Interviewer: The target is a cupin from Capnocytophaga: MMTASMLKDVTYKDDKPNVEVILETEFTKEVRIAFKEGQIMKRHKAPRAIVVQVLEGKINFEVGETIYQLNKGDFITLKATIVHELKALENSVVRLSLSKYETQEIEKSKK

The starting binder is a nanobody, numbered sequentially rather than by an antibody scheme: EVQLVESGGGLVQPGGSLRLSCAASGFDVDLYDMSWVRQAPGKGLEWVSYIAFLTNDKNYADSVKGRFTISRDNSKNTLYLQMNSLRAEDTASYYCARVDSNPGSADVWGQGTLVTVSS

Folding the sequences together gives this model.
Amino acid sequence: MMTASMLKDVTYKDDKPNVEVILETEFTKEVRIAFKEGQIMKRHKAPRAIVVQVLEGKINFEVGETIYQLNKGDFITLKATIVHELKALENSVVRLSLSKYETQEIEKSKK
Amino acid sequence: EVQLVESGGGLVQPGGSLRLSCAASGFDVDLYDMSWVRQAPGKGLEWVSYIAFLTNDKNYADSVKGRFTISRDNSKNTLYLQMNSLRAEDTASYYCARVDSNPGSADVWGQGTLVTVSS
């Protein structure tokens, strides 16, 4: 077992958010996304359900036509396939917890 | 069991095109950084391209930029490399690889598919 930190040794990229897997377990990938102010994680969808939490800074989280402004400590969850976009309103550190399991395994066992 | 199997290699004339496929089993290709790496005869490994987990950002070695395109099809659990405007120096065995995001080294490799570009 190892410990990890989303806030130690944070590095940023000049041209895009810095996406880095900080810890991987049997059941989650724990991803750090470091944004410089104004950087955008372009419209995309995750392959599994996610929880997104702002650890530092401020993020506009867009789903459809709705923008959720997330401040430090706020978080949002999305099912797989939901298209979303993140824009940093200031330098930000975001935790994305991605599930490695899905209901597909339950449906597969019924066959 | 985690496995990668490449296909689509062959003999092609300069200027020609090929599409390589990499079928994955035991894991989903869209959950990992995925990469193409090649080895020319008698040479070391050369990174060719990758597609990033989550963001789907695509990157290419300068030697192939503008000619090669990486993509993946999640419904078929398959990674692709579209190779256009092939040159003799593209002759190599091409491998797909699953990349461990820390430190960005490959942890699963395919067996390779040979591409020969010859007039």
């Amino acid at each position: 077992m190892m410990t990890a930190s989303m806030l130690k040794d944070v590095t940023y990229k000049d041209d895009k958010p810095n996406v880095e897997v900080i810890l991987e377990t049997e059941f989650t990938k724990e991803v750090r996304i470091a944004f410089k102010e104004g950087q955008i994680m372009k419209r995309h969808k995750a392959p599994r359900a996610i929880v997104v939490q702002v650890l530092e800074g401020k993020i506009n989280f867009e789903v459809g036509e709705t923008i959720y402004q997330l401040n430090k400590g706020d978080f949002i969850t999305l099912k797989a396939t939901i298209v979303h976009e993140l824009k940093a309103l200031e330098n930000s550190v975001v935790r994305l917890s991605l599930s490695k399991y899905e209901t597909q395994e339950i449906e597969k066992s019924k066959k | 069991e985690v496995q990668l199997v490449e296909s689509g290699g062959g003999l092609v004339q300069p200027g020609g095109s090929l599409r390589l496929s990499c079928a994955a089993s035991g894991f989903d290709v869209d959950l990992y950084d995925m990469s193409w790496v090649r080895q020319a005869p008698g040479k070391g490994l050369e990174w060719v391209s990758y597609i990033a987990f989550l963001t789907n950002d695509k990157n290419y070695a300068d030697s192939v930029k503008g000619r090669f395109t990486i993509s993946r099809d999640n419904s078929k659990n398959t990674l692709y490399l579209q190779m256009n405007s092939l040159r003799a120096e593209d002759t190599a065995s091409y491998y797909c690889a699953r990349v461990d995001s820390n430190p960005g080294s490959a942890d699963v490799w395919g067996q390779g598919t040979l591409v020969t570009v010859s007039s």

What is the site like?

Designer: Target strands supply hydrophobic residues such as Val19, Val21, Met41, Leu96 and Leu98, along with charged Glu24 and Lys29, while a loop runs from Lys42 to Arg48. Every structure and outcome here is a model's prediction, with no binding measurements behind it.

In the binder's CDR1, Asp28 forms a salt bridge with target Arg48, and Asp30 and Leu31 rest against target Pro47. In CDR2, Phe53, Leu54 and Thr55 cover the hydrophobic strands, and Asp57 pairs with target Lys16. Ser101 of CDR3 touches target Val21.

Interviewer: How does a candidate with L31S, L54Y, D57P and N59Y compare with the start?

Designer: It ranks worse, so the start remains the running best. Serine shortens the side chain that met target Pro47 and Arg48, tyrosine puts a polar-tipped ring where leucine met target Met41 and Leu96, and proline cannot pair with target Lys16. Any of these could matter, but the model finds no reliable pose to show which.

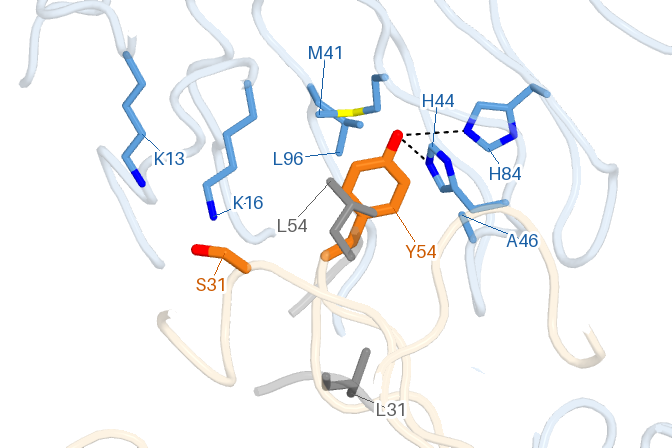
L54Y and L31S with target Met41, His44 and Leu96; old side chains are gray, new ones orange and target residues blue. In every panel, a dashed line is a polar contact in that particular model; only those that persist from model to model count as bonds in the text.

Interviewer: What about D30V, N56G, S101H and D107E?

Designer: The predicted effect is strongly positive, and this becomes the running best. Binder Val30 still lies against target Pro47, whose nonpolar ring plausibly suits valine better than aspartate. Binder His101 keeps the contact with target Val21, while positions 56 and 107 make no steady contact.

Elsewhere, binder Thr55 reaches target His44 and framework Asn74 hydrogen-bonds to target Glu102. Binder Leu31 leaves target Arg48 and now lies against target Leu98 and Lys100, and the salt bridge to target Lys16 disappears. No single substitution can take the credit.

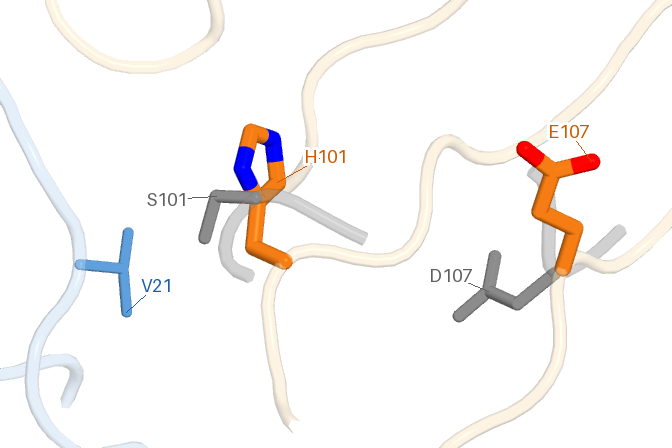
S101H and D107E, with target Val21.

Interviewer: On that background, what do D28Q, L31Q, F53Y and H101V do?

Designer: They are predicted to diminish binding sharply. No dependable pose emerges, so the reasons are inferred. Glutamine removes the charge that paired with target Arg48 and makes binder position 31 polar. Tyrosine adds a hydroxyl where binder Phe53 nestles among target Val21, Lys29, Val31 and Leu98, and burying a hydroxyl without a partner is costly.

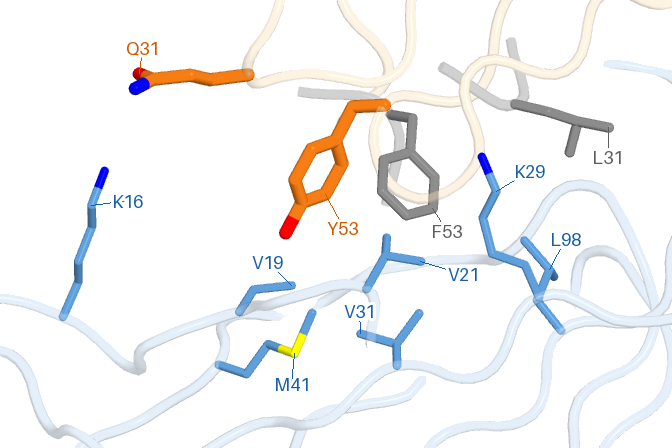
F53Y and L31Q, with target Val21, Lys29, Val31 and Leu98.

Interviewer: And D28W, L31F, L54G and T55I?

Designer: This candidate ranks far worse, and its placement is uncertain. Tryptophan cannot form the salt bridge to target Arg48, and glycine leaves no side chain to cover target Met41 and Leu96. The larger residues at binder positions 31 and 55 may also fit poorly.

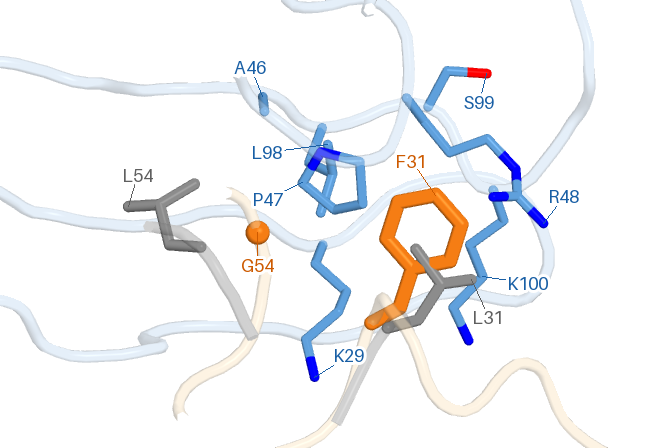
L31F and L54G laid onto the earlier design's pose, with target Lys29, Pro47, Leu98 and Lys100.

Interviewer: Suppose the substitutions are V30N, L31V, F53Y and T55L.

Designer: That is expected to be a much weaker binder, with no trustworthy pose. Asparagine is polar where valine met target Pro47, and the shorter binder Val31 may not reach target Leu98. Individually modest changes might add up when they sit on neighboring contacts.

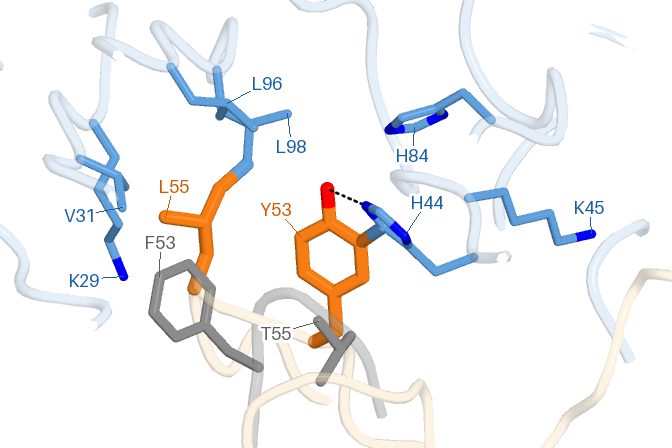
F53Y and T55L, with target Lys29, Val31, His44 and Leu98.

Interviewer: What happens with V30D, F53W, H101S and S105R?

Designer: The predicted effect is negative. Binder Asp30 stays against target Pro47 and gains a salt bridge to target Arg48. Binder Trp53 keeps most of phenylalanine's partners but exchanges target Val21 for Pro47. Binder Ser101 also loses Val21, and Arg105 makes no steady contact. Uncovering that hydrophobic target residue may cost more than the salt bridge returns.

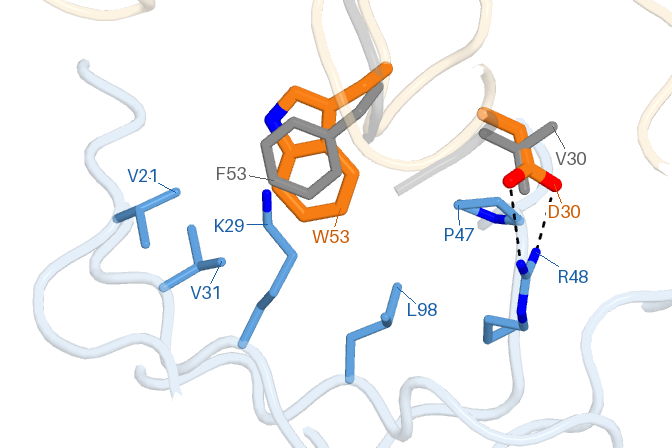
F53W and V30D, with target Val21, Pro47, Arg48 and Leu98.

Interviewer: How about V30L, Y32L, L54Y and N102V?

Designer: They are predicted to destabilize the complex greatly. In the running best, binder Tyr32 and Asn102 both hydrogen-bond to target Glu24, which leucine and valine side chains cannot do. That could leave the carboxylate poorly satisfied, though the pose is too uncertain to confirm it.

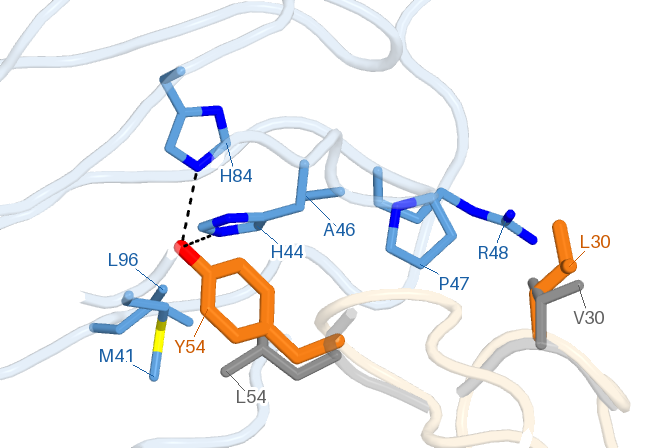
L54Y and V30L, with target Met41, Pro47 and Leu96.

Interviewer: And V30T, L31I, Y32R and N102S?

Designer: The candidate ranks worse. Binder Thr30 hydrogen-bonds to target Arg48, Ile31 preserves leucine's contacts, and Ser102 still hydrogen-bonds to target Glu24. Binder Arg32 forms a salt bridge with that glutamate, but also sits close to the positive target Lys29 and Lys100. Binder Asp100 approaches the like-charged Glu24, and the framework bond to target Glu102 is lost. Repulsion may cancel the benefit of the new pairing.

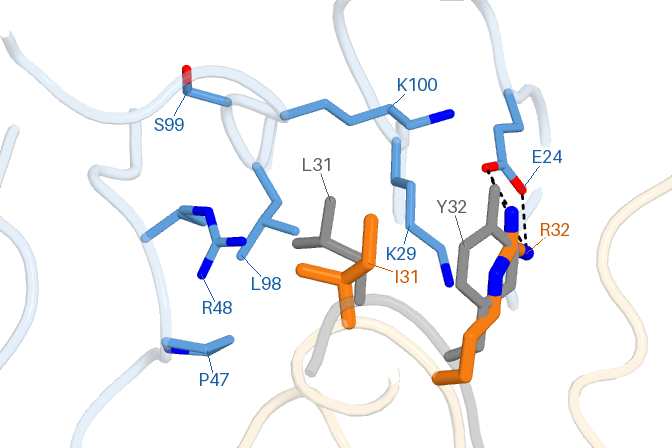
L31I and Y32R, with target Glu24, Lys29, Leu98 and Lys100.

Interviewer: What follows from L31P, Y32F, L54W and T55I?

Designer: A large predicted drop in binding, and no settled pose. Proline constrains the binder backbone where it hydrogen-bonded to target Lys29. Phenylalanine lacks the hydroxyl to bond with target Glu24, and tryptophan may crowd the space beside target Met41 and Leu96.

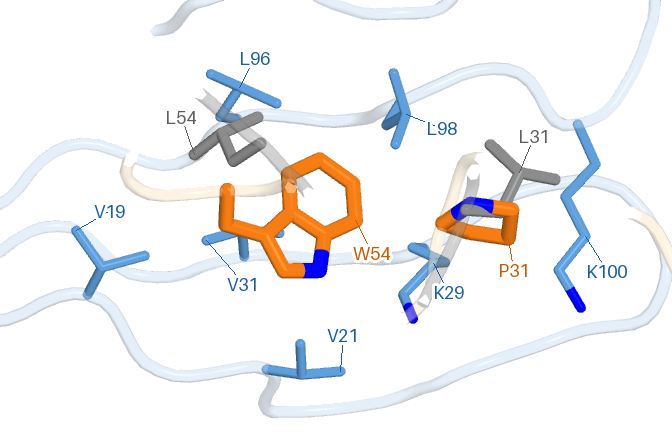
L54W and L31P laid onto the earlier design's pose, with target Val19, Lys29, Leu96 and Leu98.

Interviewer: Take V30A, L31E, Y32W and L54H.

Designer: The predicted effect is strongly negative, and the model cannot place the binder reliably. Both binder leucines give way to polar residues, which probably suit target Leu96 and Leu98 poorly, while alanine offers target Pro47 less surface.

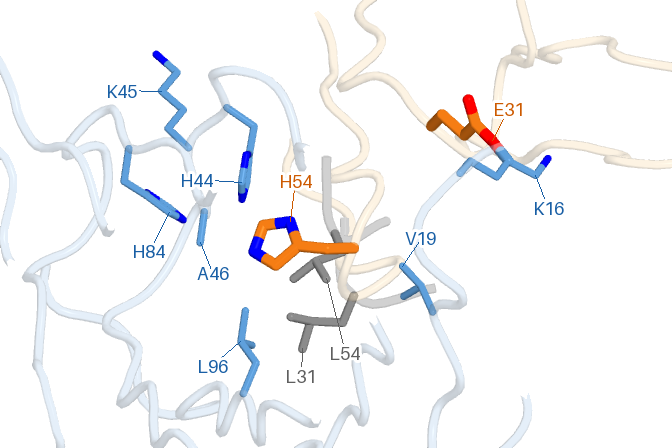
L54H and L31E, with target Val19, His44 and Leu96.

Interviewer: Where do D28I, V30N, Y32H and N102G rank?

Designer: Far worse than the running best. Binder Ile28 touches target Arg48 but cannot pair with its charge. Binder Asn30 only grazes target Pro47, although Leu31 now reaches it. Binder His32 just brushes target Lys29 and Gly102 has no steady contact, so their bonds to target Glu24 are gone, as is the framework bond to target Glu102. Losing these polar anchors is a likely explanation.

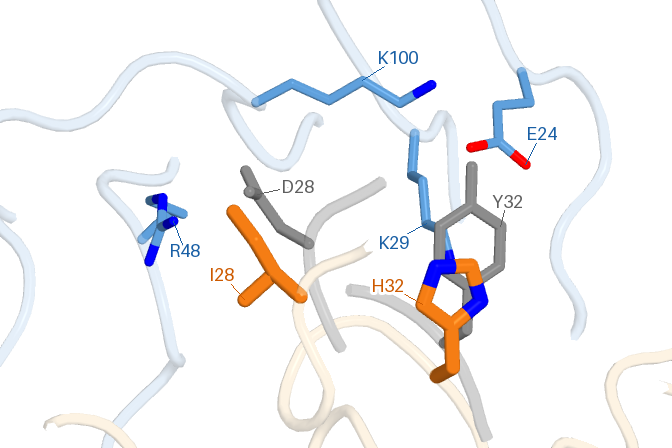
Y32H and D28I, with target Glu24, Lys29, Arg48 and Lys100.

Interviewer: What about Y32D, F53D, L54E and T55Q?

Designer: A much weaker binder is expected, with no credible pose. Binder Asp32 would likely repel target Glu24, and acids at binder positions 53 and 54 would have to shed water to lie on a largely hydrophobic surface.

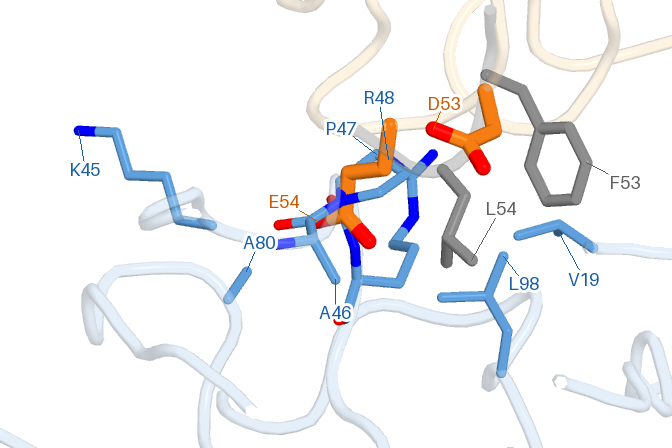
L54E and F53D laid onto the earlier design's pose, with target Val19, Pro47 and Leu98.

Interviewer: And D57Y, V99I, D100N and P103T?

Designer: They are predicted to boost binding greatly, making this the running best. Binder Asp57 had no steady partner, whereas Tyr57 lies against target Lys42 and His44 and hydrogen-bonds to the Lys42 backbone. Tyrosine suits such a loop because it offers both a flat ring and a polar tip.

The CDR3 substitutions make no steady contact themselves, but binder His101 now rests on target Val19 and bonds to its backbone, and binder Tyr32 leans on target Lys29. They may reshape CDR3, so Tyr57 cannot be credited alone.

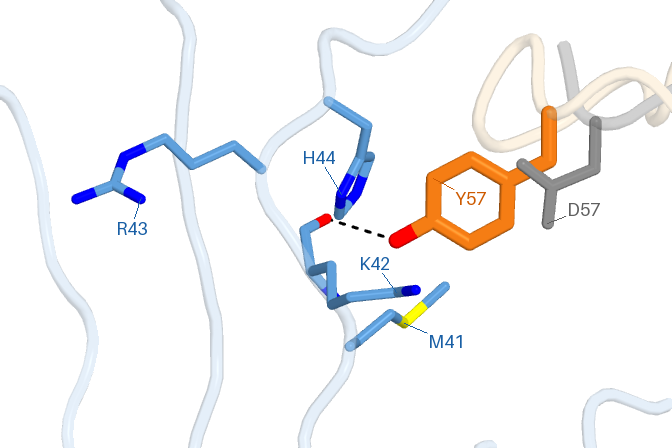
D57Y, with target Met41, Lys42, Arg43 and His44.

Interviewer: From there, what do F53Y, L54M, T55Y and Y57W give?

Designer: The candidate ranks far worse and lacks a convincing pose. These substitutions enlarge or lengthen the CDR2 side chains facing the target, so crowding is plausible. Tryptophan may also be unable to reproduce tyrosine's bond to the backbone of target Lys42.

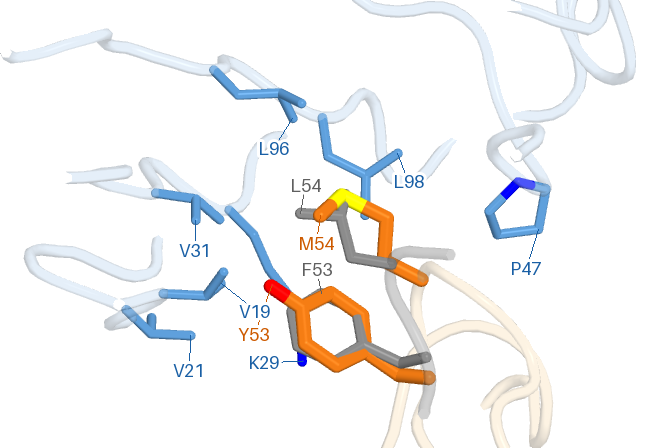
L54M and F53Y, with target Val21, Val31, Leu96 and Leu98.

Interviewer: How do L31I, Y32R, F53Y and L54I fare?

Designer: They are predicted to destabilize the complex severely, leaving the pose unresolved. Ile31 and Arg32 appeared earlier in a candidate with a smaller loss and a defined pose. That casts suspicion on the added hydroxyl at binder position 53 and the altered branching at 54, but the backgrounds differ too.

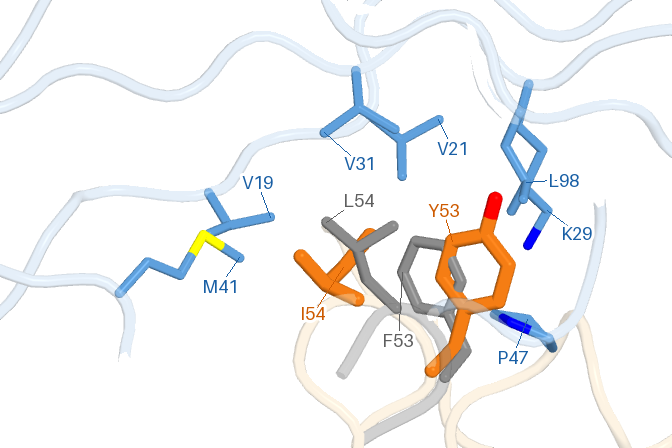
L54I and F53Y laid onto the earlier design's pose, with target Val21, Val31, Met41 and Leu98.

Interviewer: And D28E, Y32K, L54W and T55D?

Designer: The predicted effect is large and negative. Binder Glu28 keeps the salt bridge to target Arg48, and Asp55 stays against target His44. Binder Lys32 pairs with target Glu24 but, like arginine earlier, sits near the positive target Lys29. Binder Trp54 keeps target Met41 and exchanges Leu96 for Val19 and His44, while binder Tyr57 loses its hold on the target loop. The bulky tryptophan may displace it.

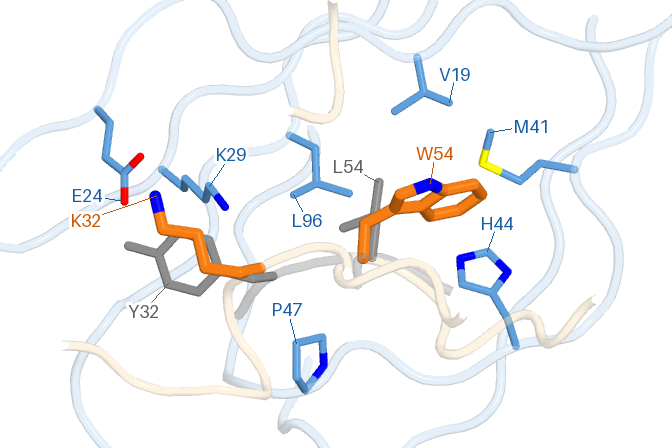
L54W and Y32K, with target Glu24, Lys29, Met41, His44 and Leu96.

Interviewer: Which design is best overall?

Designer: The one carrying D30V, N56G, S101H and D107E together with D57Y, V99I, D100N and P103T. It ranks far better than the start, and its predicted interface is confident. Its sequence is: EVQLVESGGGLVQPGGSLRLSCAASGFDVVLYDMSWVRQAPGKGLEWVSYIAFLTGYKNYADSVKGRFTISRDNSKNTLYLQMNSLRAEDTASYYCARINHNTGSAEVWGQGTLVTVSS

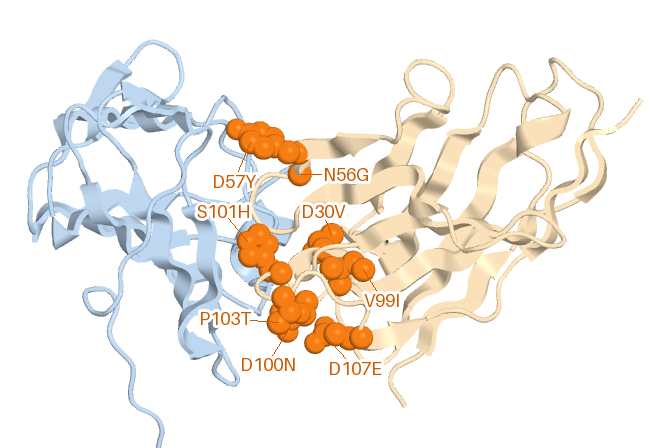
The whole final complex, with the target pale blue, the binder pale orange and side chains that differ from the start as orange spheres.

Interviewer: What does this target want from a binder?

Designer: The predictions favor a closely fitted hydrophobic center: binder Leu31 against target Leu98, Phe53 among target Val21, Val31 and Leu98, and Leu54 on target Met41 and Leu96. Binder Val30 covers target Pro47, and a compact Thr55 meets target His44.

Around that center they favor an acid at binder position 28 for target Arg48, a neutral hydrogen-bonding Tyr32 for target Glu24, and Tyr57 on the target's Lys42 loop. Binder His101 and Asn102 bond to the backbone of target Val19 and Val21 respectively, and framework Asn74 to target Arg48 and Glu102.

They disfavor charge or extra bulk in the center, stripping hydrogen-bond partners from target Glu24, and a positive residue at binder position 32, beside target Lys29. Since substitutions always came in groups, these preferences are inferences from the overall pattern.